Scientist: The target is gamma-glutamylcyclotransferase from Alphaproteobacteria: MTSDVDPERVILLFSYGTLQDPAVQLACFGRLLTGEPDTVAGYRRGTITIVEAGAPDPATYPILDASDDANDRVAGVVLTLDQAGLARADDYEGPEYRRVRVRTQSGRDAWVYIRA

The starting nanobody, numbered sequentially, is: QVKLQESGGGLVQPGESLTLSCAVSVRISSFNGLGWYRQAPGKQREMVASIFSNGLIVYLDSVKGRFTVSRDNTKNTVKLQMNSLKPEDTAIYYCNALRAWINMASHYWGQGTQVTVSS

The predicted pose of the binder on its target:
């Protein structure tokens, strides 16, 4: 029964890019993650170009910005984590991102990484 | 430039073995994923075997027990030992290195080496 489960022990993370790659999930979490398609309103997808320390080439990644248009929408996947998984996500996060809470279009309360 | 160069492909008969090798131009300890993918004509590329820096090693189910992935940080190489080869293993094999963070990931690919298992 959901009342016997601490909702905070089941953590939802909305992914709009990189974490949808199974290899990335394995590298970062040591397992594949369960995911469900969803959308988040009030954000706009953009890109960021980063020269990673120790990397020879710059690379481009998706990033979200809050939008003045509440009808702007971003498609993605809600991934299910536990508390340890969220801590790992924060440990592997780049300084260009920060984590905020959102309510997805399907009514899920999830975390999302956006521009810091 | 990250450069990956595969070698060791070729034509073999069923049941034979091959060792693929991949030379990497930068320290392989800088990647949190290293391994091999393959693509047969008309098929999508699939992960065959990968080593992750967290200690996880993953194999495609159809190659488990036959293939072994390994790395040598001193020689900057990644290898795939392929035993008991079957015609279904015929594909171009690509070396892959992954630099992955939660919101950023870069895959680096070699040019590929052909493995053909005749029937």
């Amino acid at each position: 029964m959901t009342s016997d489960v601490d909702p905070e022990r089941v953590i939802l993370l909305f992914s709009y890019g990189t974490l949808q790659d199974p290899a990335v999930q394995l590298a970062c979490f040591g397992r594949l993650l369960t995911g469900e398609p969803d959308t988040v309103a009030g954000y706009r997808r953009g890109t960021i170009t980063i020269v990673e320390a120790g990397a020879p080439d710059p690379a481009t990644y998706p990033i979200l910005d809050a939008s003045d248009d509440a009808n702007d929408r971003v498609a993605g996947v809600v991934l299910t984590l536990d508390q340890a998984g969220l801590a790992r996500a924060d440990d592997y996060e780049g300084p260009e991102y920060r984590r905020v809470r959102v309510r997805t279009q399907s009514g899920r309360d999830a975390w999302v990484y956006i521009r810091a | 430039q990250v450069k990956l160069q595969e070698s060791g492909g070729g034509l073999v008969q069923p049941g034979e073995s091959l060792t693929l090798s991949c030379a990497v131009s930068v320290r392989i300890s800088s990647f949190n994923g290293l391994g091999w993918y393959r693509q047969a004509p008309g098929k999508q590329r699939e992960m065959v075997a990968s080593i992750f820096s967290n200690g996880l090693i993953v194999y495609l189910d159809s190659v488990k027990g036959r293939f072994t992935v390994s790395r040598d940080n001193t020689k900057n190489t990644v290898k795939l030992q392929m035993n008991s080869l079957k015609p279904e293993d015929t594909a171009i094999y690509y070396c892959n290195a992954l630099r992955a963070w939660i919101n950023m990931a870069s895959h680096y690919w070699g040019q590929g080496t052909q493995v053909t298992v005749s029937s």

Colleague: All structures and binding effects here are computed, not measured.

Scientist: In the binder's CDR3, R99 touches target E52 and A55, and W101 touches Y92. In which direction does R99K+W101K push predicted binding?

Colleague: Upward, making this the parent. Neither lysine holds a firm contact, but binder I102 gains backbone hydrogen bonds to target T18 and L19. Shedding bulk may let the loop settle.

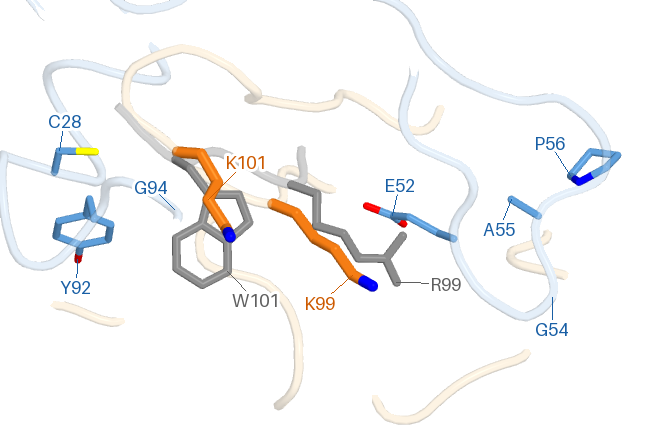
R99K+W101K near target E52, A55 and Y92, with old side chains gray, new ones orange and target residues blue. Here and below, any dashes link polar atoms that lie close in one sampled model; only those that persist from model to model count as bonds in the text.

Scientist: CDR2's N54 hydrogen-bonds to the backbone of target L26 and A27, while I102 nestles among target L19, F29, A89 and Y113. How does N54Y+I102R change predicted binding?

Colleague: It erodes it sharply. The pose shifts, Y54 loses those bonds, and R102 pairs with target E52 and E96. The largely hydrophobic pocket probably disfavors a charge.

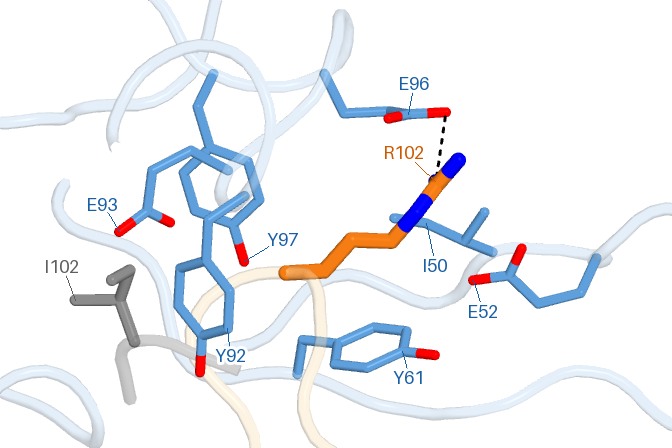
I102R near target E52 and E96, with the old binder laid onto the new pose.

Scientist: In CDR2, F52 lies against target L26 and A27, and L56 against L26 and G30. Does F52D+L56S enhance predicted binding?

Colleague: No, it is greatly diminished. Contact thins and binder N54 loses its hydrogen bonds. Small polar groups likely cover this greasy helix poorly.

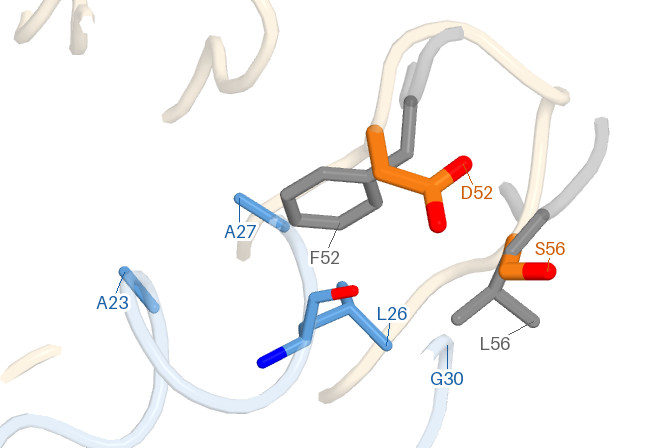
F52D+L56S beside target L26, A27 and G30.

Scientist: M104 contacts target T18, I50, Y61, E96 and Y97; Y108 has no steady partner. Which way does M104L+Y108F move predicted binding?

Colleague: Upward, so this becomes the parent. L104 stays against target Y61 and Y97, F108 reaches A55, and binder K99 forms a salt bridge with target E52. Leucine may suit the aromatic surface, though either substitution could be responsible.

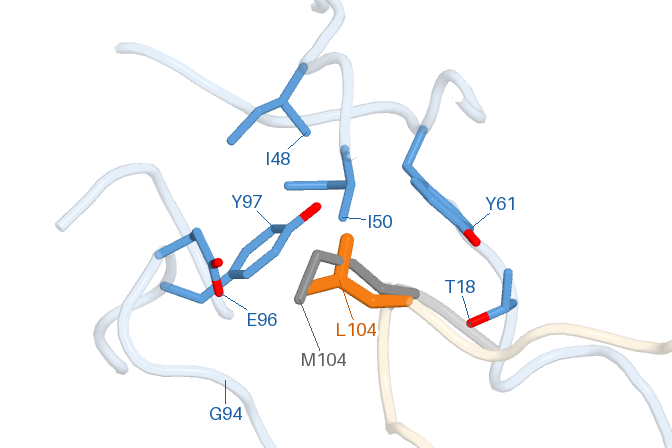
M104L among target T18, Y61 and Y97.

Scientist: I102 fills its pocket, and F108 touches target A55. What is I102G+F108Y expected to do to binding?

Colleague: Weaken it severely. G102 only grazes target residues 91 to 94, and Y108 finds no lasting partner. Glycine presumably leaves nothing to anchor the loop.

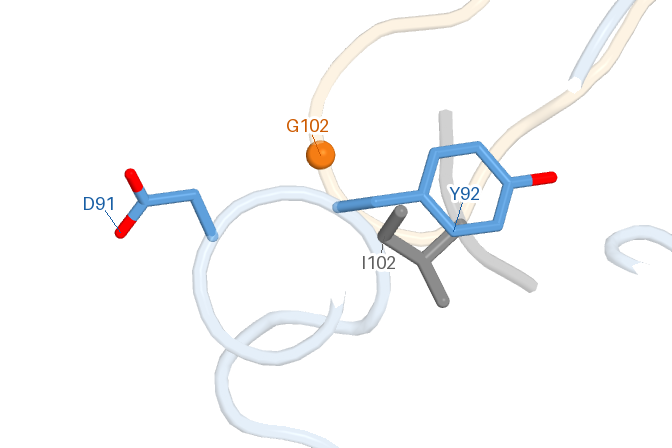
I102G near target D91 and Y92, with the old binder laid onto the new pose.

Scientist: S106 hydrogen-bonds to target Y61. With I102 again leaving the parent's pocket contacts open to change, does I102L+S106G improve predicted binding?

Colleague: No, it falls steeply. L102 merely brushes target Y92, E93 and G94, and G106 loses the bond. Altered branching or a floppier loop could explain it.

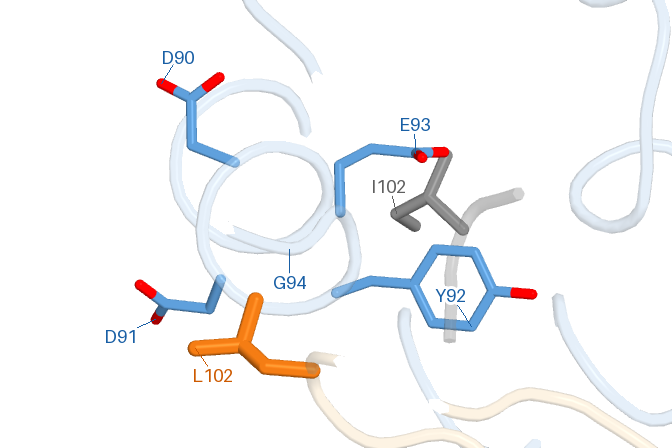
I102L near target Y92, E93 and G94, with the old binder laid onto the new pose.

Scientist: CDR1's N32 skims target A27 and Y92, and L98 rests on A23 and V24. Where does N32I+L98R send predicted binding?

Colleague: Far downward. No reliable pose emerges, so new contacts are unknown. Arginine may be unwelcome against that nonpolar patch.

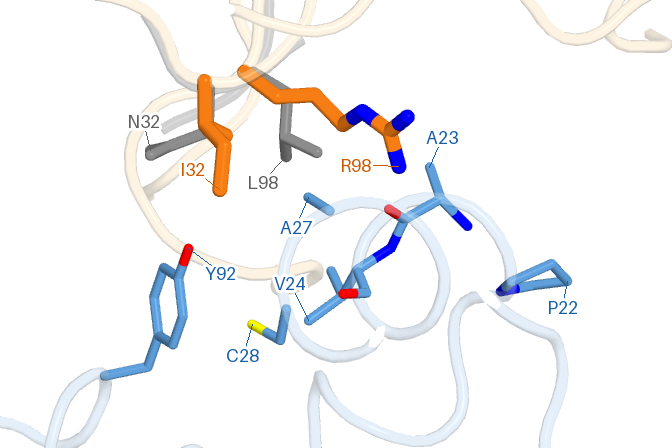
N32I+L98R near target A23, V24 and A27, laid onto the parent's pose.

Scientist: K101 lightly touches target T18, V24 and Y92, and S106 bonds to Y61. How does K101R+S106D affect predicted binding?

Colleague: It erodes it. R101 forms salt bridges with target E52, E93 and E96, and D106 keeps the Y61 bond. However, binder K99 loses target E52 and binder V2 loses target G54, perhaps outweighing the gains.

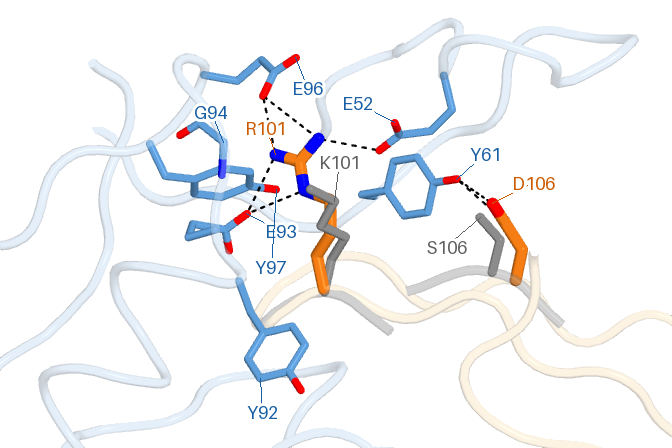
K101R+S106D near target E52, Y61, E93 and E96.

Scientist: I102 occupies the pocket, and L104 lies on target Y61 and Y97. Is predicted binding enhanced by I102L+L104G?

Colleague: No, much diminished. This time leucine sits in the pocket, but G104 retains only a backbone bond to target T18. Uncovering the tyrosines is a likely cost.

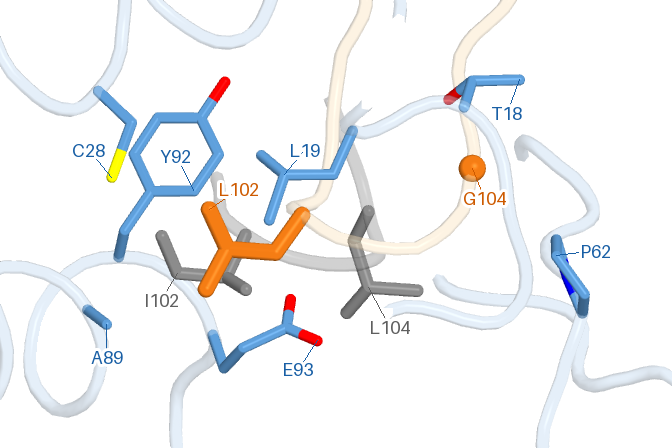
I102L+L104G near target T18, L19 and Y92.

Scientist: L98 touches target A23 and V24, and L104 those tyrosines. In which direction does L98I+L104I push predicted binding?

Colleague: Sharply downward. I98 loses target V24; I104 keeps the tyrosines and adds I50, but positions 102 and 104 lose their backbone bonds to target T18. Branching near the backbone may distort the loop.

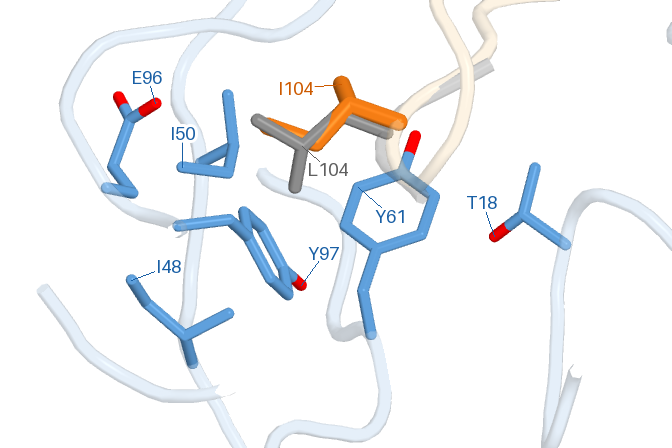
L104I among target T18, I50, Y61 and Y97.

Scientist: S106 bonds to target Y61, and F108 touches A55. How does S106R+F108Y change predicted binding?

Colleague: It boosts it, giving a new parent. R106 hydrogen-bonds to target D57's backbone and lies against A59, while Y108 bonds to E52 and contacts A55 and P56. Arginine's reach and tyrosine's hydroxyl plausibly suit this acidic loop together.

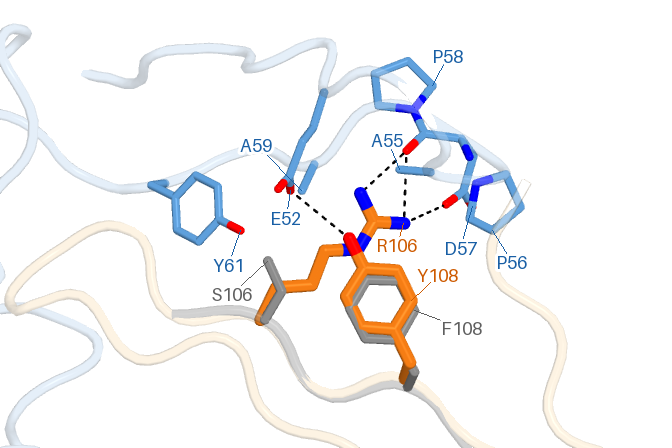
S106R+F108Y beside target E52, A55, P56, D57 and A59.

Scientist: I102 holds the pocket, and R106 holds target D57 and A59. Does I102Y+R106S strengthen predicted binding?

Colleague: No, it drops heavily. The pose changes, Y102 moves to target I50, E52 and Y61, and S106 has no stable contact. Tyrosine is probably too large for the pocket.

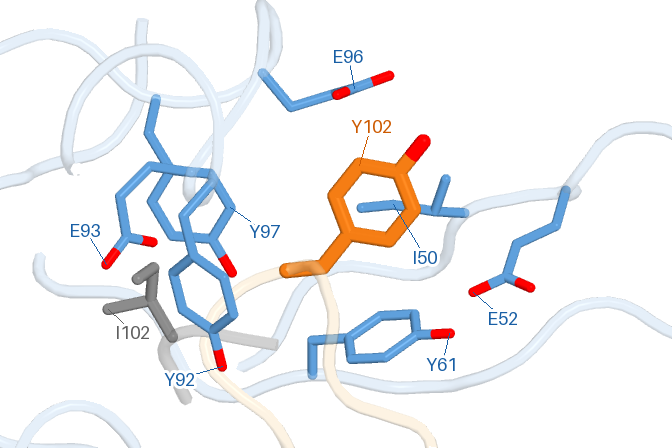
I102Y near target I50, E52 and Y61, with the old binder laid onto the new pose.

Scientist: A100 touches target Y92; N103 hydrogen-bonds to E93 and touches Y97. Which way does A100E+N103Y take predicted binding?

Colleague: A long way down. E100 still meets target Y92, but Y103 trades its bonds for contact with G94 and P95, and binder I102 loses its backbone bonds. The larger residues may unseat the loop.

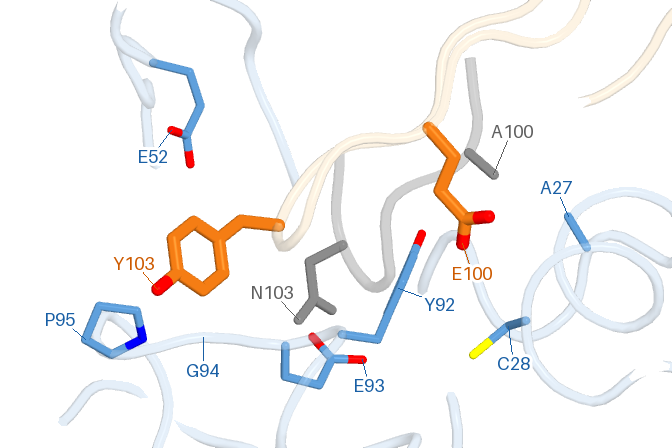
A100E+N103Y near target Y92, E93, G94 and P95, with the old binder laid onto the new pose.

Scientist: Starting again from I102 in the pocket and R106 on target D57 and A59, what does I102R+R106S do to predicted binding?

Colleague: It erodes it badly. The binder repositions, R102 again pairs with target E52 and E96, and S106 is unengaged. Salt bridges apparently cannot replace the lost contacts.

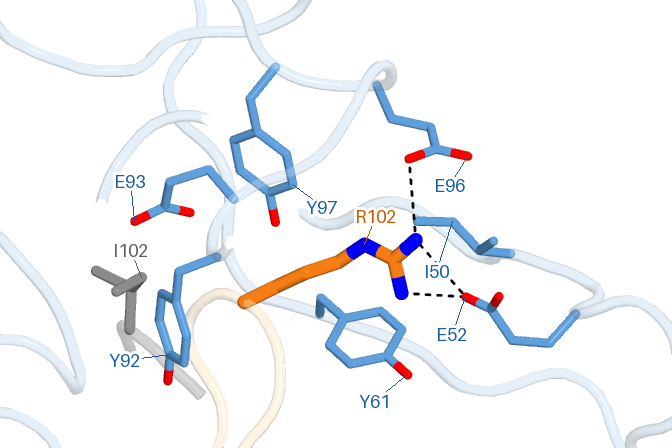
I102R near target E52, Y61 and E96, with the old binder laid onto the new pose.

Scientist: N54 bonds to target L26 and A27, while K99 now barely reaches E52. Is predicted binding enhanced by N54I+K99Y?

Colleague: No, greatly reduced. I54 touches target G30 and Y99 rests on E52. Isoleucine cannot donate asparagine's side-chain hydrogen bonds, which probably matters.

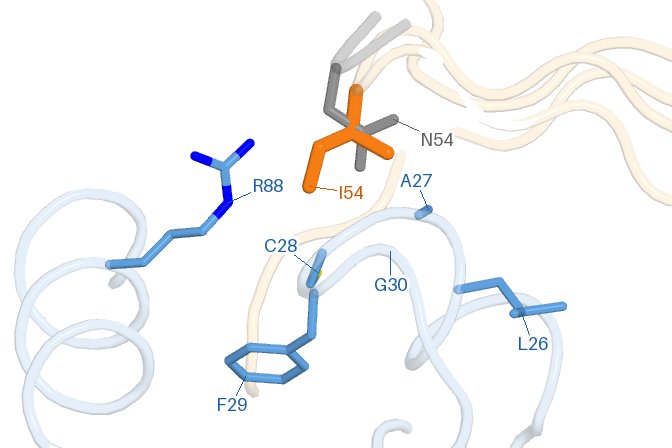
N54I beside target L26, A27 and G30.

Scientist: F52 and L98 together cover target A23, V24, L26 and A27. Where does F52W+L98M push predicted binding?

Colleague: Far downward, with no trustworthy pose. The helix may need a precise fit, but there are no contacts to confirm that.

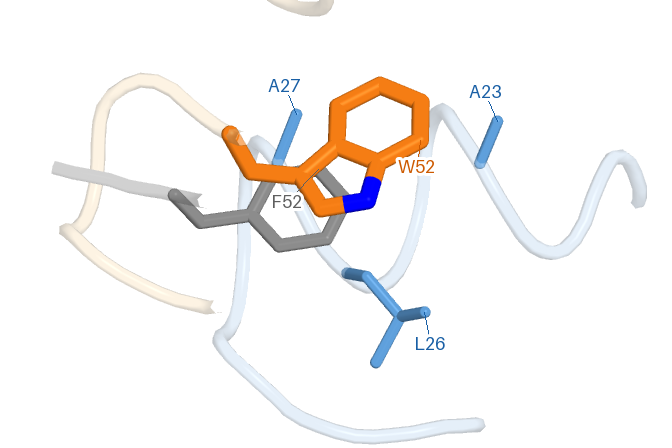
F52W beside target A23, L26 and A27.

Scientist: A100 touches target Y92; Y108 engages E52, A55 and P56. How does A100F+Y108K alter predicted binding?

Colleague: It weakens it greatly. F100 adds target V24, A27 and C28, but K108 makes no steady contact and binder I102 loses its backbone bonds. Bulk at 100 may pry the loop away.

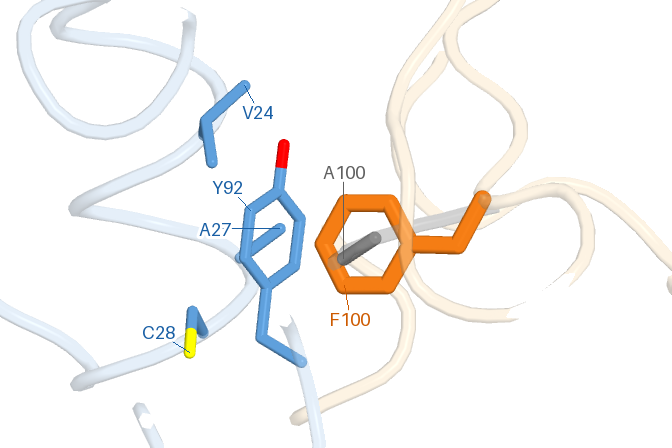
A100F among target V24, A27, C28 and Y92.

Scientist: CDR1's I28 has no regular partner, and R106 contacts target D57 and A59. Does I28L+R106D enhance predicted binding?

Colleague: No, it is much diminished. L28 remains unengaged, and D106 bonds to target Y61 instead. Aspartate is short and likely repelled by the acidic loop.

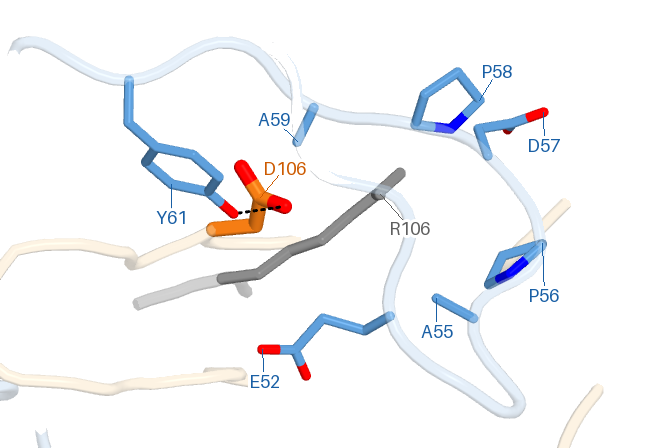
R106D near target D57, A59 and Y61.

Scientist: N54 bonds to target L26 and A27; L104 contacts T18, I50, Y61 and Y97. In which direction does N54W+L104F move predicted binding?

Colleague: Steeply downward. F104 keeps similar packing, but W54 swaps its hydrogen bonds for contact with target R88, and binder I102 loses its bond to target L19. Losing asparagine is a plausible cause, though phenylalanine may contribute.

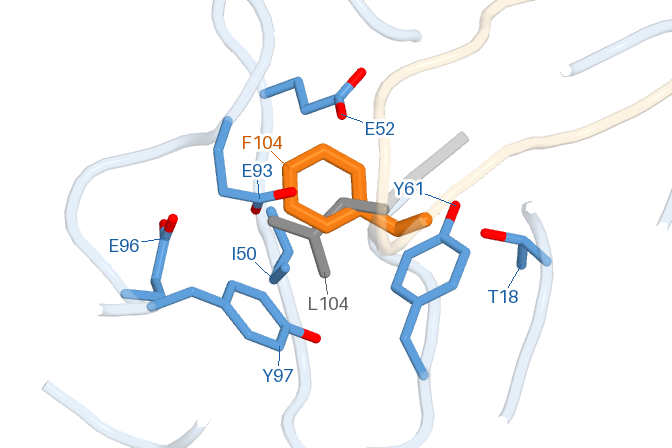
L104F among target T18, I50, Y61 and Y97.

Scientist: Which design is best overall?

Colleague: The one carrying R99K+W101K+M104L+S106R, with 108 back to tyrosine. Its modelled interface is confident, and it is predicted to bind far better than the start: QVKLQESGGGLVQPGESLTLSCAVSVRISSFNGLGWYRQAPGKQREMVASIFSNGLIVYLDSVKGRFTVSRDNTKNTVKLQMNSLKPEDTAIYYCNALKAKINLARHYWGQGTQVTVSS

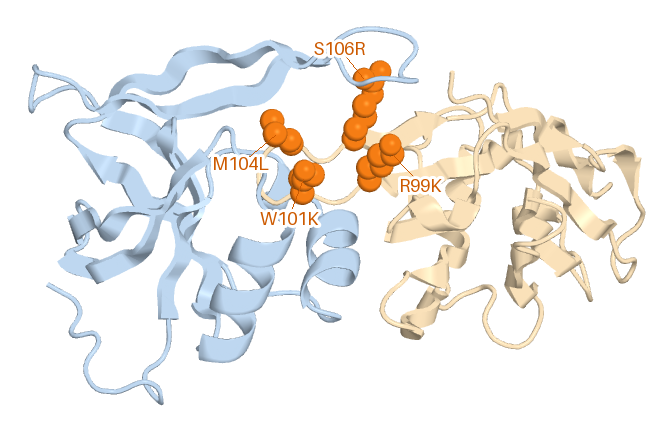
The final complex, with target pale blue, binder pale orange and side chains differing from the start as orange spheres.

Scientist: What does this target want from a binder?

Colleague: The predictions favor isoleucine at 102, filling the hydrophobic pocket while its backbone bonds to target T18 and L19. Around it they favor small A100, hydrogen-bonding N103, and leucine at 104 against target Y61 and Y97. The target's helix suits nonpolar F52, L56 and L98, with N54 bonding to its backbone, and the acidic loop suits R106 and Y108.

They disfavor charge, aromatic bulk or glycine at 102, larger residues at 100, losing N54 and aspartate at 106. Even conservative swaps can fare poorly, and extra salt bridges guarantee nothing. Because substitutions come in pairs, each individual preference remains an inference.